Swapping side chains on a minibinder for a Chloroflexota helicase-associated domain

A leucine flanked by two arginines stands out in a long loop of the target, a helicase-associated domain-containing protein from Chloroflexota. Facing it is a helical minibinder of 92 residues. Every structure here is computed rather than measured, so read each effect on binding as a prediction.

Target sequence: MDIGKTLTVRNRLEWRRWLAKHHADTREIWLVYYKKASGKAGISYEESVQEGLAYGWIEGQNKSIDDERYAARFTPRRPNSNWSDSNIARVKKLLAEGRMAAPGLATLPPGLSLPRLRGGPVGPRERRFSARRAFETSREGVS

Starting binder: QFLKDPNANLIKQILALVILLAAKHLKTEEGRKAYKNALKAASEIYKKGPEITAKEAYEIYKRVAKDNKLMRDLFMKIAKENGFLKEVKKLE

Predicted starting complex, target first:
Amino acid sequence: MDIGKTLTVRNRLEWRRWLAKHHADTREIWLVYYKKASGKAGISYEESVQEGLAYGWIEGQNKSIDDERYAARFTPRRPNSNWSDSNIARVKKLLAEGRMAAPGLATLPPGLSLPRLRGGPVGPRERRFSARRAFETSREGVS
Amino acid sequence: QFLKDPNANLIKQILALVILLAAKHLKTEEGRKAYKNALKAASEIYKKGPEITAKEAYEIYKRVAKDNKLMRDLFMKIAKENGFLKEVKKLE
Repeated sequence: MDIGKTLTVRNRLEWRRWLAKHHADTREIWLVYYKKASGKAGISYEESVQEGLAYGWIEGQNKSIDDERYAARFTPRRPNSNWSDSNIARVKKLLAEGRMAAPGLATLPPGLSLPRLRGGPVGPRERRFSARRAFETSREGVS
Repeated sequence: QFLKDPNANLIKQILALVILLAAKHLKTEEGRKAYKNALKAASEIYKKGPEITAKEAYEIYKRVAKDNKLMRDLFMKIAKENGFLKEVKKLE
């Protein structure tokens, strides 16, 4: 399998900014991560998957680049694709924290239960996991 | 990640949940319009940037929801269920 065009980012915000700019005009990007042994810091896998979902993109196959790096393939989520339990949990968390972007909202399954919103001046730590039906979302506000 | 005005951020979050609820009504034209319009409002709020005020965000919502009763009903339902109804009424 051949690694396609790559993108290296320093942090979660740079990945989100790339997605904001290119989620609609690009079909694939290979996001580069540093292996633990490299001693270098970069975006975490979990952060990258969450930002992808926020823009309707999904992580696929991983490939080693060299001793210090690997890449994961990100593509737009296809219509009618299956939702894993992990990705459902991630989008519920993104909804609750207000981190979903409009393109990601358009990809969500219609049967998803609504999270409780965690807005206001106190922040999200209160009643984050209500036993009642609750949903929350938001979008990163850099423009 | 949050809009600087907490009530603007709540309006954004309510609209996200309106999208999810409207997706359950896609067999009707009003439901399809509510869904499309909620996505449009969320996008417009994002384009204004992080300094958008609650009043500005609410005005975007009002303009987009003007001719869609389902969208307005869903918005108010979510606002009520999340304890935001008083703040929404002050923006009217």

That leucine is target Leu117, and binder Gln13, Leu17 and Asn82 all start against it. Along the binder's first helix, Ala16, Ile19, Leu20 and Leu21 cover other target leucines, while Leu39 on the second helix rests on target Ala102 and Ala106. Each mutant is built on the running best, initially this starting binder, and is compared with it.

Problem: Label the mutant with Leu17 to Met and Tyr46 to Ser as gain, loss or neutral for predicted binding.

Solution: Neutral, so neither swap is kept. In the first helix, Leu17 lies against target Leu114, Pro115 and Leu117. Methionine, also nonpolar but longer, keeps these and reaches Leu95. Tyr46 in the second helix only grazes target Ala20 and Tyr55, and serine has no lasting contact. The binder shifts, bringing its Lys12 near the like charge of target Arg16.

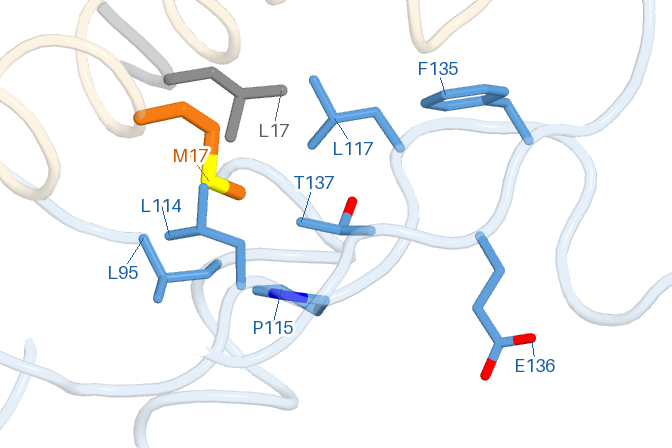
Leu17 to Met, with the old side chain gray, the new one orange, and target residues including Leu95, Leu114 and Leu117 blue. These views use one predicted model apiece and draw its polar contacts as dashes; the text goes by what most predictions agree on, which may be fewer bonds.

Problem: In which direction do Lys12 to His and Leu17 to Glu push predicted binding?

Solution: Nowhere; it stays about level, and the running best stands. In the first helix, Lys12 hardly reaches target Gly98, whereas histidine rests on it and hydrogen-bonds to the Met100 backbone. Charged Glu17 keeps only target Leu114. As the binder shifts, its opening loop gains contacts and its first helix loses others, so the effects may cancel.

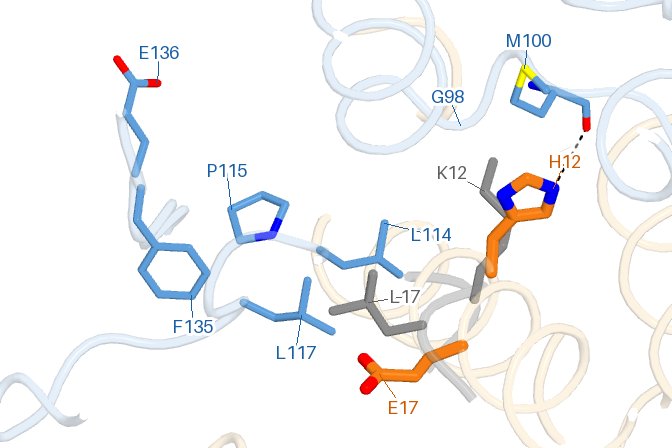
Lys12 to His and Leu17 to Glu, near target Gly98, Met100 and Leu114.

Problem: Would Gln13 to Val be a step backward for this binder?

Solution: Yes, predicted binding worsens greatly, and the swap is dropped. Gln13 extends from the first helix to target Gly98 and Leu117. With valine, the binder cannot be placed reliably. A short, branched side chain may lack the reach and polar tip suited to these loops.

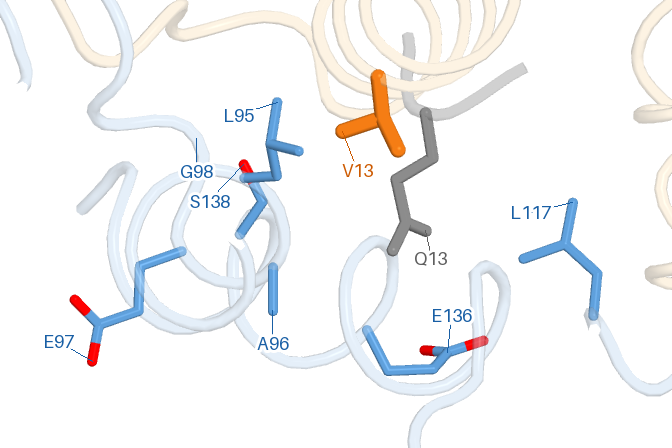
Gln13 to Val, near target Ala96, Gly98 and Leu117.

Problem: Is Ala16 to Leu a gain, a loss or neutral for modeled binding?

Solution: A large loss, so alanine stays. Its methyl group sits against target Leu105, and the leucine mutant has no dependable bound arrangement. The surface is nonpolar, but there is probably too little room beneath the first helix for a bigger group.

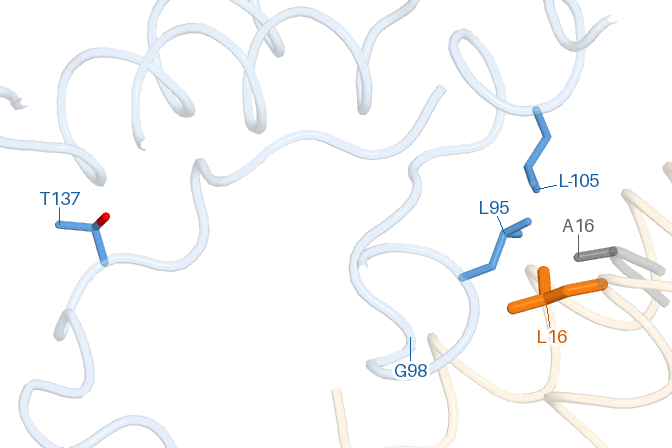
Ala16 to Leu, near target Leu95, Gly98 and Leu105.

Problem: Which way does Leu39 to Val move expected binding?

Solution: Downward, and leucine is retained. Leu39 spans the gap to Ala102 and Ala106 on a target helix. Valine may be too short to reach such small side chains, though the mutant's placement is too uncertain to show this.

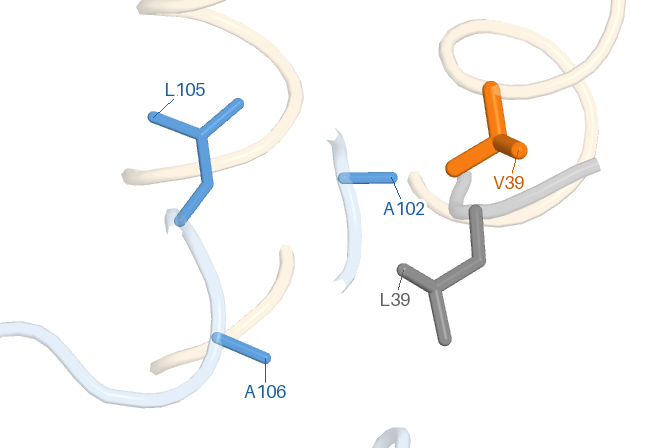
Leu39 to Val, facing target Ala102, Leu105 and Ala106.

Problem: Would Asn82 to Gln set this binder back?

Solution: No, it is a long step forward in predicted binding and becomes the running best. From the fourth helix, Asn82 touches target Leu117 and hydrogen-bonds to its backbone. Glutamine keeps both contacts and adds a bond to the Pro115 backbone as the binder shifts. The extra methylene probably lets the amide reach more of the loop's exposed main chain.

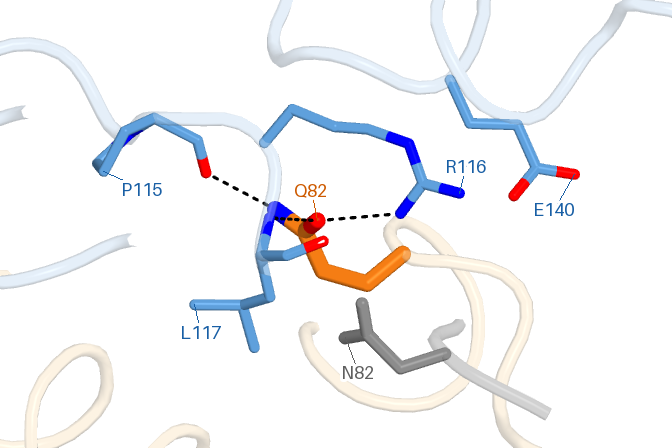
Asn82 to Gln, beside target Pro115, Arg116 and Leu117.

Problem: Label Phe2 to Tyr with Asn9 to Thr as gain, loss or neutral for computed binding.

Solution: A large gain, and both swaps carry forward. In the running best, Phe2 of the opening loop lies on target Pro121. Tyrosine instead lies against Arg99 and hydrogen-bonds to it, plausibly through its added hydroxyl. Position 9 in the first helix skims target Gly98 either way. Binder Gln13 also gains a bond to the target's Leu95 backbone, and binder Tyr46 meets Ala102. Neither swap can be credited alone.

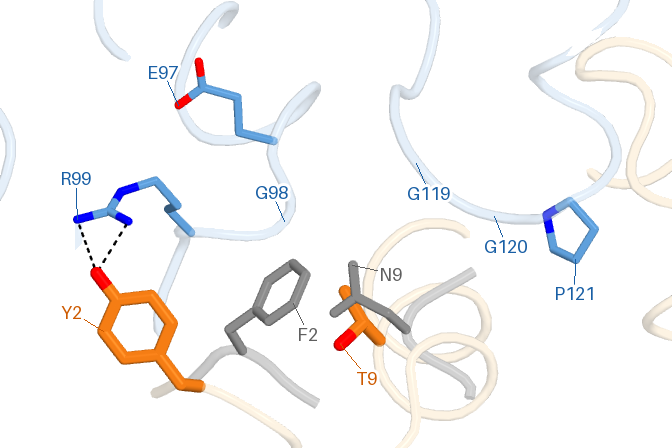
Phe2 to Tyr and Asn9 to Thr, near target Gly98, Arg99 and Pro121.

Problem: In which direction do Leu17 to Phe and Leu39 to Phe push modeled binding?

Solution: Steeply downward, so both leucines remain. Leu17 fits against target Pro115 and Leu117, and Leu39 against target Leu105 and Ala106. No trustworthy complex emerges with the phenylalanines. Rigid rings may crowd either site or both.

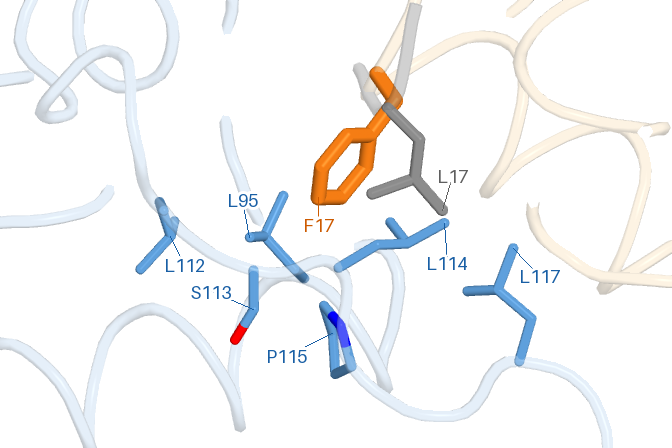
Leu17 to Phe, among target Leu114, Pro115 and Leu117.

Problem: Would Gln13 to Met with Phe84 to Val be a step backward?

Solution: Yes, predicted binding falls sharply, and the pair is discarded. Gln13 now hydrogen-bonds to the backbone of target Leu95, Ala96 and Arg118, while Phe84 in the fifth helix covers target Leu117. The mutant's position is unresolved. Methionine lacks the amide and valine offers less surface than a ring, so either could be responsible.

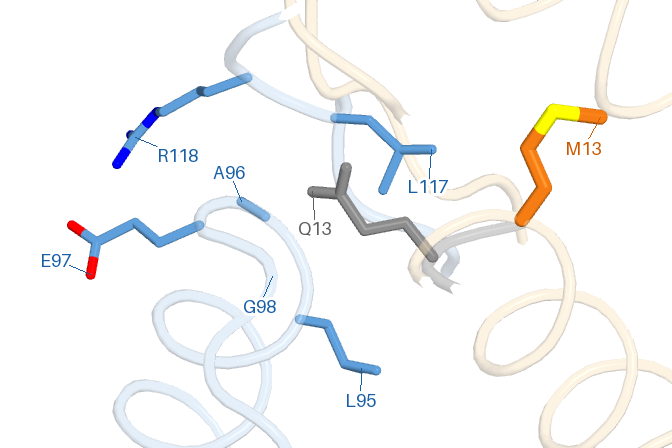
Gln13 to Met, laid onto the earlier design's pose, near target Leu95, Ala96 and Arg118.

Problem: Classify Glu81 to Asp as gain, loss or neutral for predicted binding.

Solution: Loss, so glutamate stays. Either residue bonds to target Arg116 through its own backbone in the fourth helix, so the local contact does not explain the result. Farther off, binder Leu39 gains target Ala102, but binder Tyr46 loses it, and Gln13 loses its bond to target Leu95.

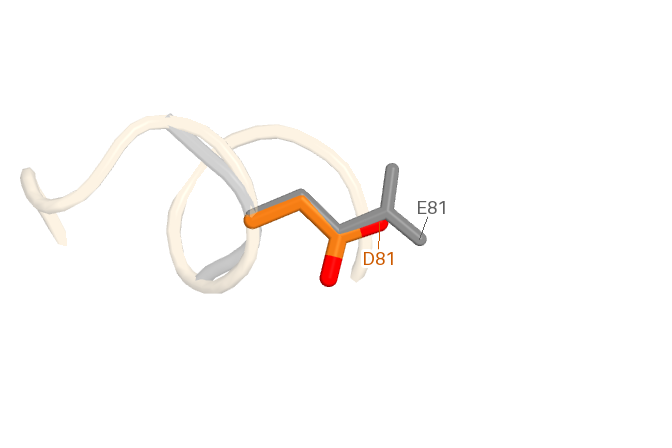
Glu81 to Asp, with the old binder laid onto the new pose and no target residue close enough to draw.

Problem: Where do Gln82 to Asn and Lys86 to Glu send expected binding?

Solution: Far downward, and neither is kept. The shorter amide holds target Leu117 but gives up Pro115 and Arg116. The binder shifts, and its Tyr2 and Gln13 lose their bonds to target Arg99 and Leu95. Position 86 in the fifth helix has no stable contact with either charge. The earlier single swap points to position 82 as the likelier cause, though the charge reversal may contribute.

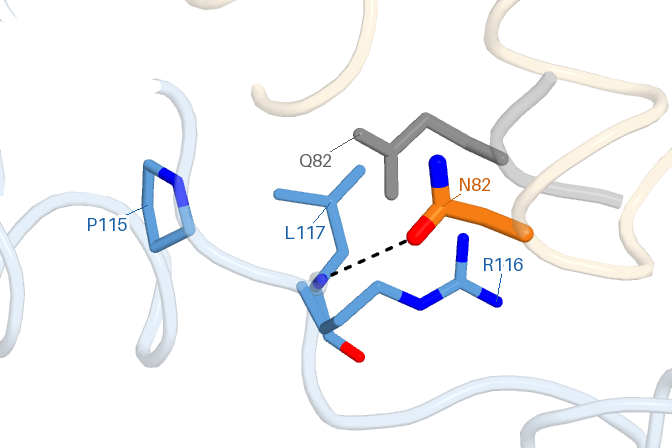
Gln82 to Asn, beside target Pro115, Arg116 and Leu117.

Problem: Would Ala42 to Met with Tyr46 to Glu be a step backward?

Solution: No, a step forward in modeled binding, and this mutant becomes the running best. Both swaps lie in the second helix. Methionine settles onto target Ala102 and Leu105, which alanine scarcely reaches. Tyr46 leans on target Tyr55 and Ala102, whereas glutamate hydrogen-bonds to Tyr55 and forms a salt bridge with Arg16. The binder shifts, losing its bonds to target Arg99 and Leu95. Fuller packing, charge pairing or both may outweigh those losses.

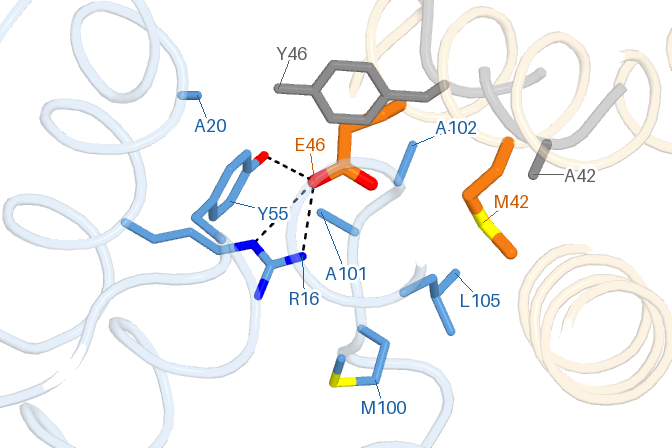
Ala42 to Met and Tyr46 to Glu, near target Arg16, Tyr55, Ala102 and Leu105.

Problem: Label Asn7 to Ser as gain, loss or neutral for computed binding.

Solution: Neutral, leaving the running best unchanged. Asn7 in the first helix has no regular partner, and serine merely brushes target Pro121. Trading small polar groups at the rim seems to matter little.

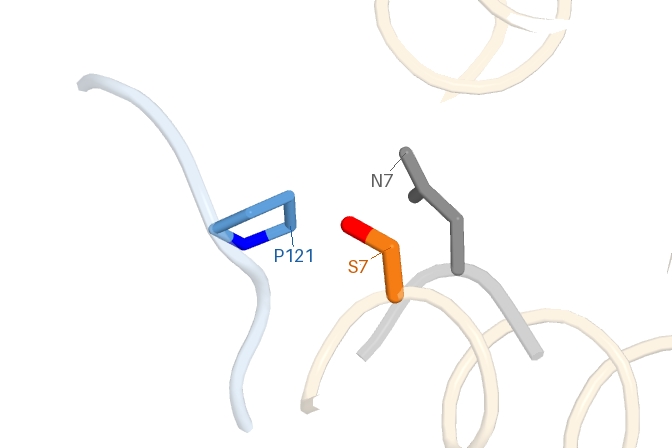
Asn7 to Ser, near target Pro121.

Problem: In which direction do Lys24 to Tyr and Ser43 to Tyr push predicted binding?

Solution: It stays put, and neither swap is adopted. Lys24 in the first helix grazes target Pro110, while tyrosine hydrogen-bonds to the Gly111 backbone. Position 43 in the second helix only skims target Ala102, even with a ring. The new bond may do little more than replace one to water.

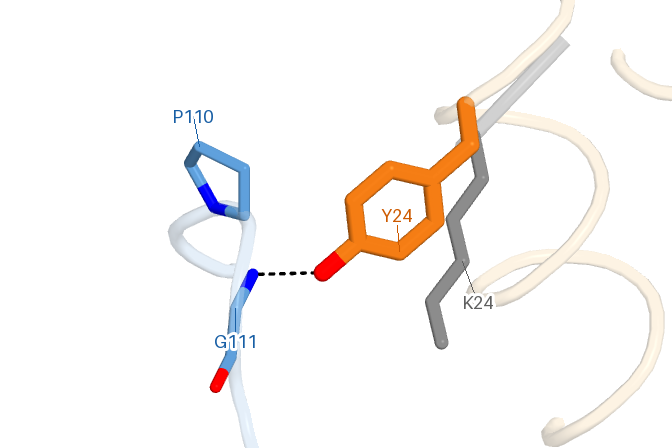
Lys24 to Tyr, near target Pro110 and Gly111.

Problem: Would Asn7 to Asp with Leu21 to Ile set the binder back?

Solution: No, in predicted binding it is more like standing still, and the running best holds. Position 7 still lacks a partner. Isoleucine preserves the nonpolar contact with target Leu114 and adds Ala131. Binder Glu81 meets target Phe129, but binder Gln13 loses its bond to Arg118, perhaps an even trade.

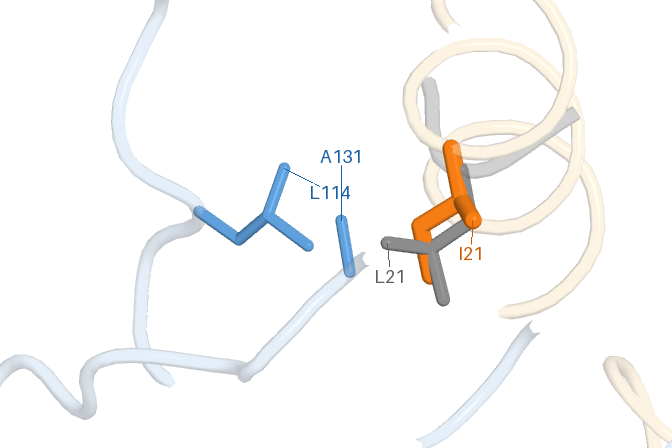
Leu21 to Ile, with the old binder laid onto the new pose, near target Leu114 and Ala131.

Problem: Is Glu46 to Asp with Glu59 to Arg a gain, a loss or neutral for modeled binding?

Solution: Neutral, so neither carries forward. The shorter aspartate loses the links to target Arg16 and Tyr55 and only brushes Ala101 and Ala102. Position 59 in the third helix has no lasting contact before or after. The contacts do not explain the tie, which suggests the salt bridge is dispensable unless Arg59 compensates.

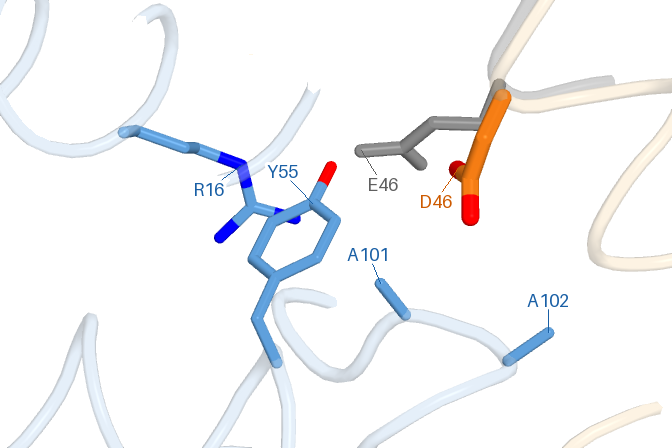
Glu46 to Asp, near target Arg16, Tyr55, Ala101 and Ala102.

The overall best carries Phe2 to Tyr, Asn9 to Thr, Ala42 to Met, Tyr46 to Glu and Asn82 to Gln, and is predicted to bind far better than the start.

Final binder: QYLKDPNATLIKQILALVILLAAKHLKTEEGRKAYKNALKAMSEIEKKGPEITAKEAYEIYKRVAKDNKLMRDLFMKIAKEQGFLKEVKKLE

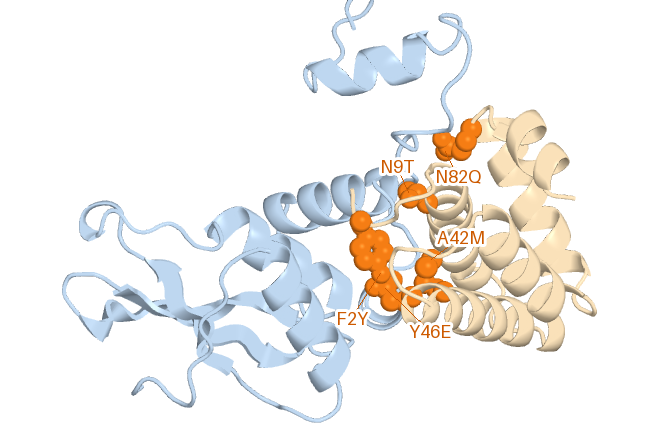
The final complex, with the target pale blue, the binder pale orange, and side chains that differ from the start as orange spheres.

The predictions favor a binder that offers long amides to the target backbone around Leu117: Gln82 for target Pro115 and Leu117, and Gln13 for target Ala96 and Arg118. They also favor a closely fitted nonpolar face. Binder Ala16, Leu17, Ile19, Leu20, Leu21 and Phe84 cover the target's leucines, while Leu39 and Met42 meet the helix bearing Ala102. Binder Tyr2 with Thr9, and Met42 with Glu46, are supported only as pairs.

On the binder, the predictions argue against valine at 13 or 39, leucine at 16, shorter side chains at 81 or 82, and phenylalanines at 17 and 39 together. Position 17 does tolerate methionine or glutamate in the pairs tried. Extra contacts at the rim bring little predicted benefit, so reach and fit around the target's Leu117 loop and Leu105 helix come first.